The target is an HPr-rel-A system PqqD family peptide chaperone from Undibacterium: MSHIIKKNPPLSPLWSLASPAQLCIRVWEDDETAVVYDARSGDTHLIEPLGLAILSLLRDEPHNIASINLQLTSLYAPEDHVSIFDLIPTVLRDMHDVGLIVEIPA

The starting binder is an antibody Fv: VH: EVQLVESGGGLVQPGGSLRLSCAASGFNLAITRIHWVRQAPGKGLEWVASIYLFVDDTYYADSVKGRFTISADTSKNTAYLQMNSLRAEDTAVYYCARLIYSSGTWTVAYWGQGTLVTVSS VL: DIQMTQSPSSLSASVGDRVTITCRASQSTRNGLAWYQQKPGKAPKLLIYSDDYLQSGVPSRFSGSRSGTDFTLTISSLQPEDFATYYCQQRYSGRLTFGQGTKVEIK

Backbone model:
């Protein structure tokens, strides 16, 4: 039995904005919903607060799920942590599927 | 832990300028709206300005519009309030404050300790 | 802009009394109202958010309610540590609006 497990888990993918200069983001007057216009495709996307928070992190630098969870901890009350953080993989997948974010090599 | 620390307050003559800083720690300043709120001695709370840096979205109270400028620097994780053409009625403790999301909405929950600005001849 | 009219501006009450403070918004909004407590020389402390949700660590004697554009903060049994000034606060369009404040003095 080996006790050396430190490097066996595969690296989590890093996420990044797909084309930061070509995404135009505007927050609605309620400060909860945003509209993202993608100049590459002409598509418009509604983004809910969790997606907006993730995009704001990804503008500064790439993140994996673990670092997204860590950075977002202080934005959400502790009683919301389980439900919100369970959504993050789905939100990332949805944004990736519409081309707002990309995986980058580790 | 989330902390906001204001600095840059002091005594200034009418017509002068000051720049306030709000140093954030424990969170990335770009991911939420930051507010400046002031309180004149013995008076109530008055909102001054806000910035959501990610989308470069700013708002100002009418009483300061054209004289005050809010900005932020992600490399220093700090928001700023540049105050020009200061008047006696700008004398106040200035707080910076941040939202938290809870139960489906944003609420102002984190406040700094405040920094005093005195505008007096 | 949304204006908040808070009343009363001050009140005196005895320990154990039920205290009620009201705010009226000039128009309706989807954002919830917050209530803050402030003691001299301190930053405001969040008590109630989203009209009637109690912030963690706040005693259950505090409660909030809403009826249309009228909002109420209630302290069911006033304690000596509740001597403070209370503010309501609305958030709209990247702005905040505070009520004028209510100073609660213990008699």
């Amino acid at each position: 039995m080996s006790h050396i497990i430190k490097k066996n888990p595969p690296l989590s993918p890093l996420w990044s904005l797909a084309s930061p200069a070509q995404l135009c983001i505007r927050v609605w007057e309620d400060d909860e919903t945003a509209v993202v216009y993608d100049a590459r495709s002409g598509d418009t996307h509604l983004i809910e607060p969790l997606g907006l928070a993730i995009l704001s992190l990804l503008r500064d630098e790439p993140h994996n799920i673990a670092s997204i969870n860590l950075q977002l901890t202080s934005l959400y009350a502790p009683e919301d942590h389980v439900s919100i953080f369970d959504l993050i993989p789905t939100v990332l997948r949805d944004m990736h599927d519409v081309g707002l974010i990309v995986e980058i090599p580790a | 832990e989330v902390q906001l620390v204001e600095s840059g307050g002091g005594l200034v003559q009418p017509g002068g300028s000051l720049r306030l800083s709000c140093a954030a720690s424990g969170f990335n300043l770009a991911i939420t709206r930051i507010h400046w709120v002031r309180q004149a001695p013995g008076k109530g709370l008055e909102w001054v300005a806000s910035i959501y840096l990610f989308v470069d979205d700013t708002y100002y109270a009418d009483s300061v519009k054209g004289r005050f400028t809010i900005s932020a620097d992600t490399s220093k994780n700090t928001a700023y309030l540049q105050m020009n053409s200061l008047r006696a009625e700008d004398t106040a403790v200035y707080y910076c404050a941040r939202l938290i999301y809870s139960s489906g909405t944003w609420t102002v929950a984190y406040w700094g300790q405040g920094t005093l600005v005195t505008v007096s001849s | 802009d949304i204006q908040m009219t808070q009343s009363p501006s001050s009140l005196s009450a005895s320990v154990g009394d039920r205290v009620t403070i009201t705010c009226r918004a000039s128009q309706s909004t989807r954002n919830g109202l917050a209530w803050y407590q402030q003691k001299p020389g301190k930053a405001p402390k969040l008590l109630i958010y989203s009209d009637d949700y109690l912030q963690s660590g706040v005693p259950s004697r505090f409660s909030g309610s809403r009826s249309g554009t009228d909002f109420t903060l209630t302290i069911s049994s006033l304690q000596p540590e509740d001597f403070a000034t209370y503010y309501c606060q609305q958030r709209y369009s990247g702005r905040l609006t505070f009520g004028q404040g209510t100073k609660v003095e213990i008699k």

The site combines a hydrophobic patch (I25 and V27 on a strand; L52, L55, L57 and L75 in helices), an acidic loop from E29 to E32, and the stretch from S74 to D80. CDR-H1 and CDR-H2 cover the patch, CDR-H3 follows the stretch, and CDR-L3 faces the acidic loop. Binder residues are marked heavy or light, and all others belong to the target. Numbering runs sequentially along each chain, with no antibody scheme applied. All structures and binding effects are model predictions, so experiments could show something different.

Each step is compared with the reference, the best design up to that point. The first swap is light S93N in CDR-L3, where the serine makes a backbone-to-backbone hydrogen bond with target E29. Predicted binding is essentially unchanged, and the starting design remains the reference. The asparagine keeps that bond and adds a backbone hydrogen bond to D31. Since these contacts use the main chain, the side chain probably matters little.

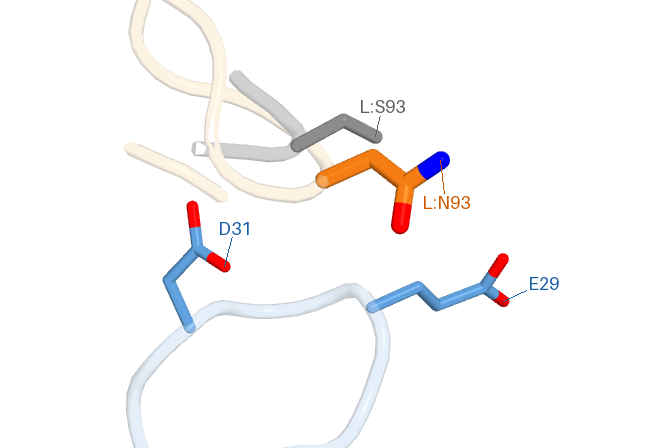
Light S93N beside target E29 and D31, with the old side chain gray, the new one orange and the target residues blue. In every panel, a dashed line is a polar contact in that particular model; the description keeps to bonds found in a majority of the models.

The next step pairs heavy A30S in CDR-H1 with light N31L in CDR-L1. The alanine grazes target S56 and D60, and the asparagine grazes D30 and E32. Predicted affinity rises, and both swaps enter the reference. The new residues stay peripheral, the serine near S56, R59 and D60 and the leucine near E32. Heavy I100 gains packing on L75, while several contacts with the acidic loop disappear, including the salt bridge from light R91 to D31. These changes do not clearly explain the gain, and neither swap can be credited alone.

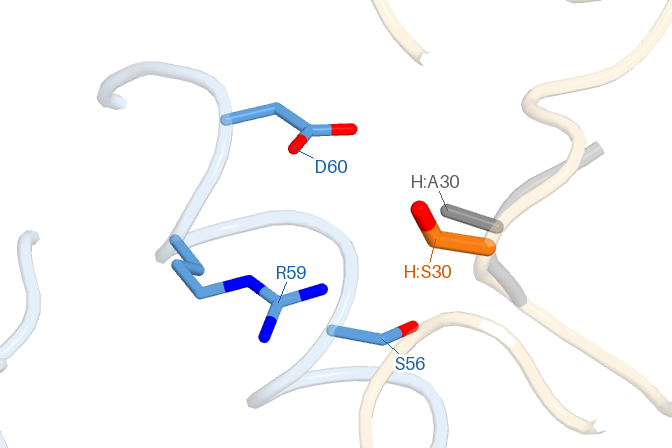
Heavy A30S with target S56, R59 and D60.

Heavy T105I replaces a CDR-H3 threonine that now only brushes target E32. The modelled interaction holds about level, so the threonine stays. The isoleucine finds no lasting partner. Elsewhere, gains such as a salt bridge from light R30 to E29 may offset losses such as heavy I100 against L75.

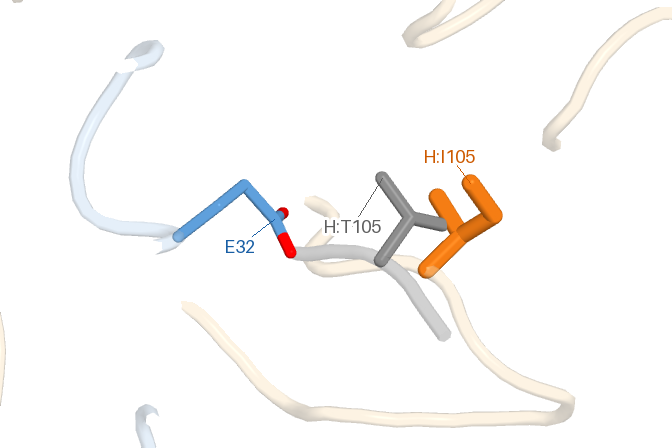
Heavy T105I next to target E32.

In CDR-H1, heavy I31N changes a residue that rests against target L57 and L75. The variant is expected to be a weaker binder and is set aside. The asparagine still meets L75 and hydrogen-bonds to S56, but the L57 contact goes, as does a hydrogen bond from heavy R98 to S74. A polar amide seems a poor substitute for a sizeable hydrophobic side chain among these leucines.

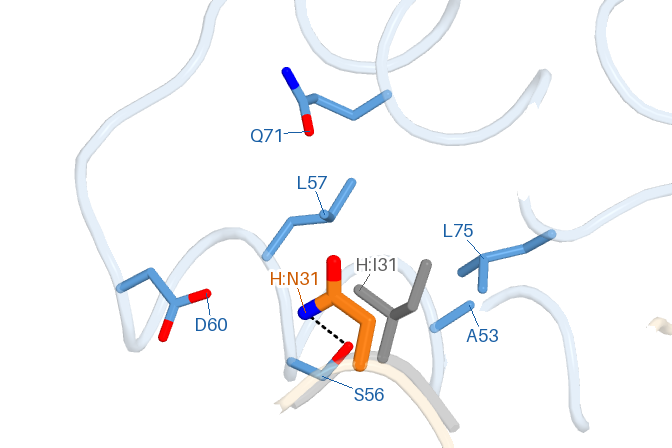
Heavy I31N among target S56, L57, D60, Q71 and L75.

Heavy Y52M exchanges the CDR-H2 tyrosine that lies against target V27, D31 and L52. Predicted affinity falls, and the reference keeps its tyrosine. Methionine makes only glancing contact with V27, and heavy T32 comes away from L75. The broad, rigid ring probably fills the space between the patch and the acidic loop better than a flexible chain does.

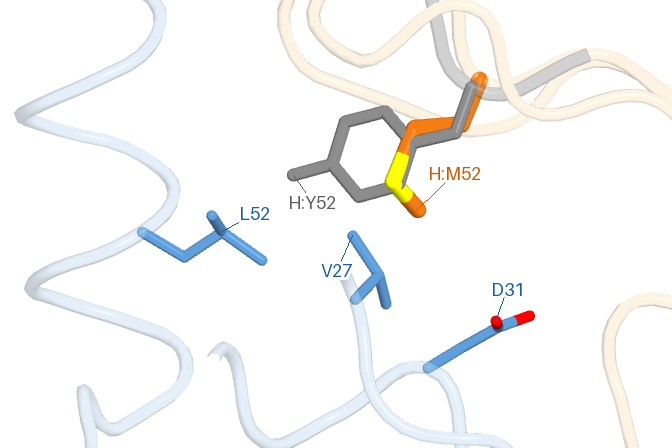
Heavy Y52M with target V27, D31 and L52.

Heavy F27K and heavy Y101V come together. The CDR-H1 phenylalanine just reaches target S74. The CDR-H3 tyrosine sits against P49 and Y76, hydrogen-bonds to E32, and pairs its backbone with those of L75 and A77. The predicted effect is strongly negative, and neither swap is kept. The binder can no longer be placed reliably on the target, so there are no new contacts to read. The tyrosine's larger role makes its loss the likelier cause, though this step cannot separate the two.

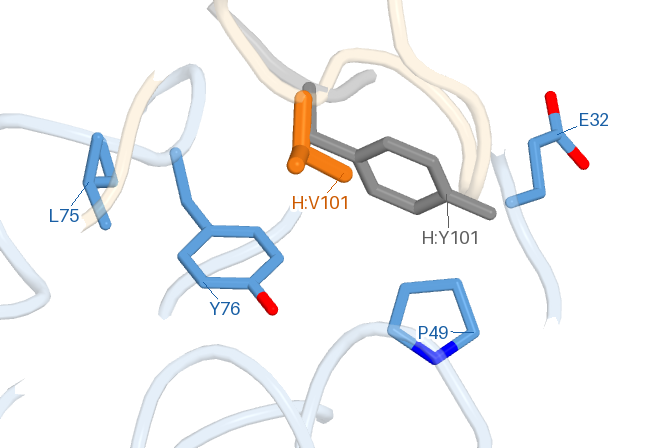
Heavy Y101V with target E32, P49, L75 and Y76.

Heavy I100R alters the neighbouring CDR-H3 position, where isoleucine leans on target L75, Y76 and A77. Predicted binding is improved, making this the new reference. The arginine lies against Y76 and A77 and gives up L75. Its long aliphatic stem may preserve the packing while its charge suits an acidic surface, but no salt bridge appears, so that explanation is tentative.

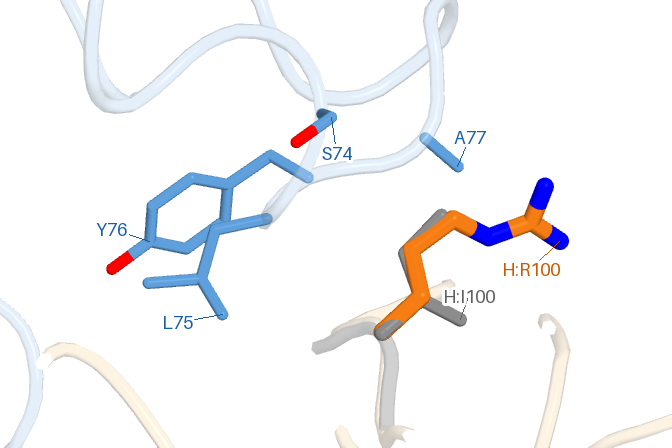
Heavy I100R alongside target S74, L75, Y76 and A77.

Another step combines heavy N28P in CDR-H1 with heavy L53A in CDR-H2. The asparagine contacts target L57 and hydrogen-bonds to D60, while the leucine skims R59. The modelled interaction gets stronger, and both swaps carry forward. Proline loses the hydrogen bond but nestles against L57 and Q71, and the alanine remains marginal at R59. Heavy I31 picks up L72 as heavy T32 loses L75. Proline may hold the loop in a favourable shape, although its contribution is not isolated.

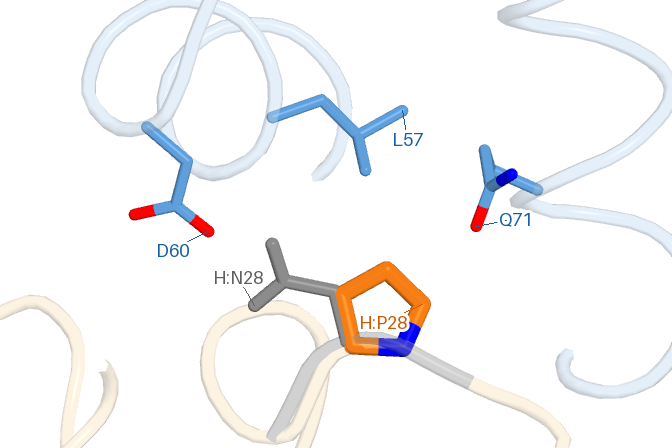
Heavy N28P near target L57, D60 and Q71.

Heavy W106L replaces a CDR-H3 tryptophan in contact with target L75. The predicted effect is positive, and the leucine joins the reference. It settles against D31 and E32, while heavy T32 and heavy R100 take up L75 and heavy I31 leaves it. Heavy Y101 also gains packing against E32. The smaller side chain plausibly lets the surrounding residues fit the target more closely.

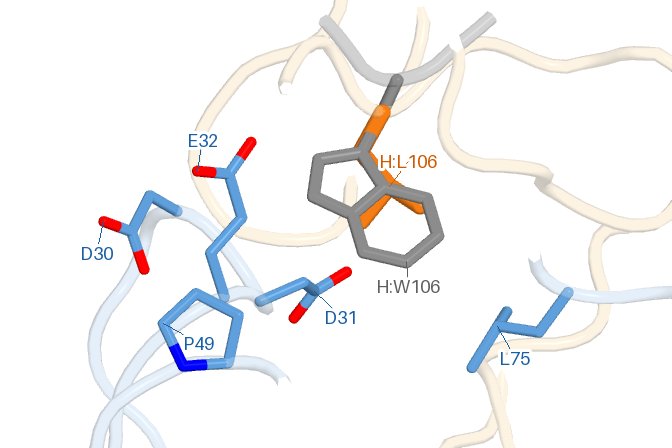
Heavy W106L with target D30, D31, E32, P49 and L75.

Heavy I31V removes a carbon from the isoleucine, which by now sits against target L57 and L72. Predicted binding is reduced, so the reference stands. The binder adopts a different pose, with the valine against target R40. Hydrophobic character alone appears insufficient here, and valine may be too short to anchor the loop on the leucines.

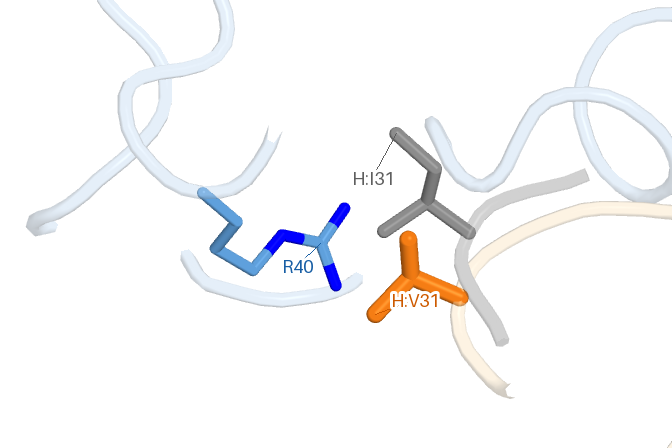
Heavy I31V with target R40, the old binder laid onto the new pose.

Heavy Y101D changes the tyrosine that contacts target E32, P49, L75 and Y76 and forms backbone hydrogen bonds with L75 and A77. Predicted affinity falls sharply, and the swap is dropped. No trustworthy binding pose emerges. Aspartate removes the ring and would bring negative charge close to E32. Together with the earlier valine variant, this suggests that the large aromatic side chain is needed to seat CDR-H3.

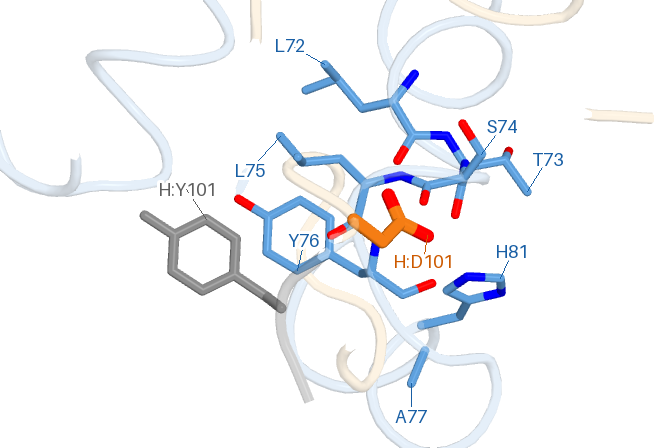
Heavy Y101D laid onto the earlier design's pose, with target L72 through A77 and H81.

Heavy I31L puts an isomer in place of the isoleucine that touches target L57 and L72. The predicted effect is roughly neutral, and isoleucine is retained. Leucine turns to L75 instead, and heavy P28 loses its contacts with L57 and Q71. Set beside asparagine and valine, this points to a need for a hydrophobic side chain of about this size, with some freedom in its branching.

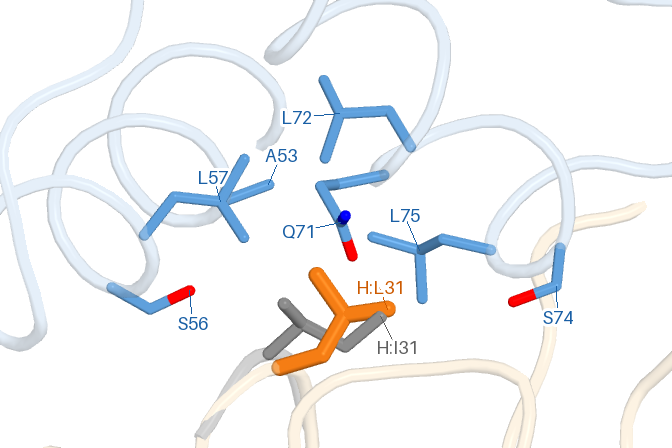
Heavy I31L among target S56, L57, Q71, L72 and L75.

Light G94A adds a methyl group to a CDR-L3 glycine in faint contact with target E29 and D31. This design is expected to be a much weaker binder and is not adopted. The pose shifts, leaving the alanine just within reach of target R93. Heavy T32 parts from L75, heavy Y101 from E32 and heavy L106 from D31. Glycine probably permits a backbone shape or close approach that alanine cannot, which would explain its importance despite so little contact.

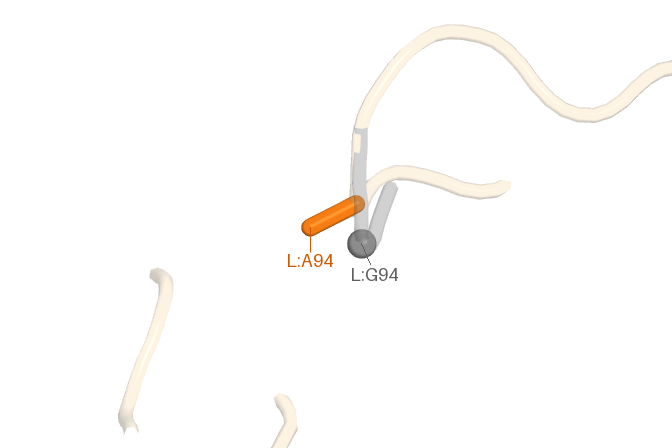
Light G94A, the old binder laid onto the new pose, with no target residue close enough to be drawn.

In the framework, light Y49N replaces a tyrosine at the fringe of target E79. Predicted affinity stays about where it was, as does the reference. The asparagine has no consistent contact with the target. Heavy L106 gains a backbone hydrogen bond to E32, and light Y92 loses its bond to E29. This edge position seems to contribute little.

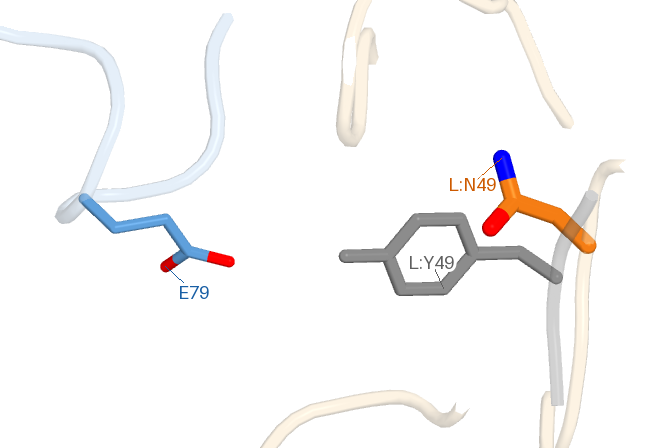
Light Y49N near target E79.

Heavy G104N and heavy Y110A both fall in CDR-H3. The glycine lightly touches target E32 and D80, and the tyrosine hydrogen-bonds to the backbone of S74. The modelled interaction gets far weaker, and the pair is discarded. Neither new residue holds a contact with the target. Heavy I31 loses its packing on L72, heavy T32 on L75 and heavy R33 on D31, though new contacts form around A77 and E79. The cause could be the missing tyrosine bond, the loss of glycine's flexibility, or both.

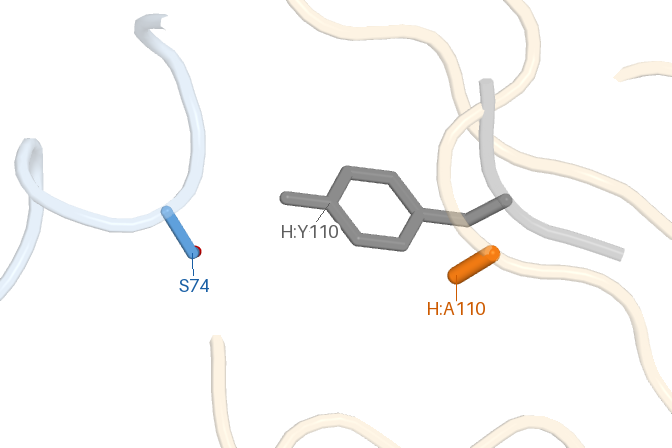
Heavy Y110A with target S74.

The best design overall is the reference reached with heavy W106L, which also carries heavy N28P, heavy A30S, heavy L53A, heavy I100R and light N31L. Its predicted binding is greatly improved over the start, and its interface is modelled with confidence.

Its sequence is: VH: EVQLVESGGGLVQPGGSLRLSCAASGFPLSITRIHWVRQAPGKGLEWVASIYAFVDDTYYADSVKGRFTISADTSKNTAYLQMNSLRAEDTAVYYCARLRYSSGTLTVAYWGQGTLVTVSS VL: DIQMTQSPSSLSASVGDRVTITCRASQSTRLGLAWYQQKPGKAPKLLIYSDDYLQSGVPSRFSGSRSGTDFTLTISSLQPEDFATYYCQQRYSGRLTFGQGTKVEIK

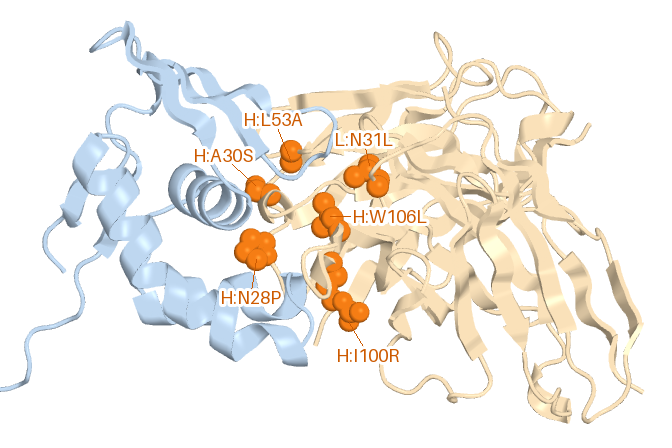
The whole final complex, with the target pale blue, the binder pale orange and the side chains that differ from the start as orange spheres.

Against this target, the predictions favor aromatic anchors and well-fitted hydrophobic side chains. Heavy Y101 lies on P49 and Y76 and pairs its backbone with L75 and A77, heavy Y52 covers V27, and heavy position 31 suits isoleucine or leucine against the helical leucines. Arginine is preferred to isoleucine at heavy 100, and leucine to tryptophan at heavy 106. Heavy P28 with heavy A53, and heavy S30 with light L31, are supported only as pairs. Heavy F54 spreads across the hydrophobic patch, while heavy R33 and light R91 form salt bridges with the acidic loop, though no step tests these residues.

The predictions argue against a polar or shorter residue at heavy 31, against giving up the ring at heavy 52 or heavy 101, and against enlarging light G94. They also disfavor replacing heavy G104 and heavy Y110 together. The swaps tried at light 49, light 93 and heavy 105 are tolerated but bring no predicted gain.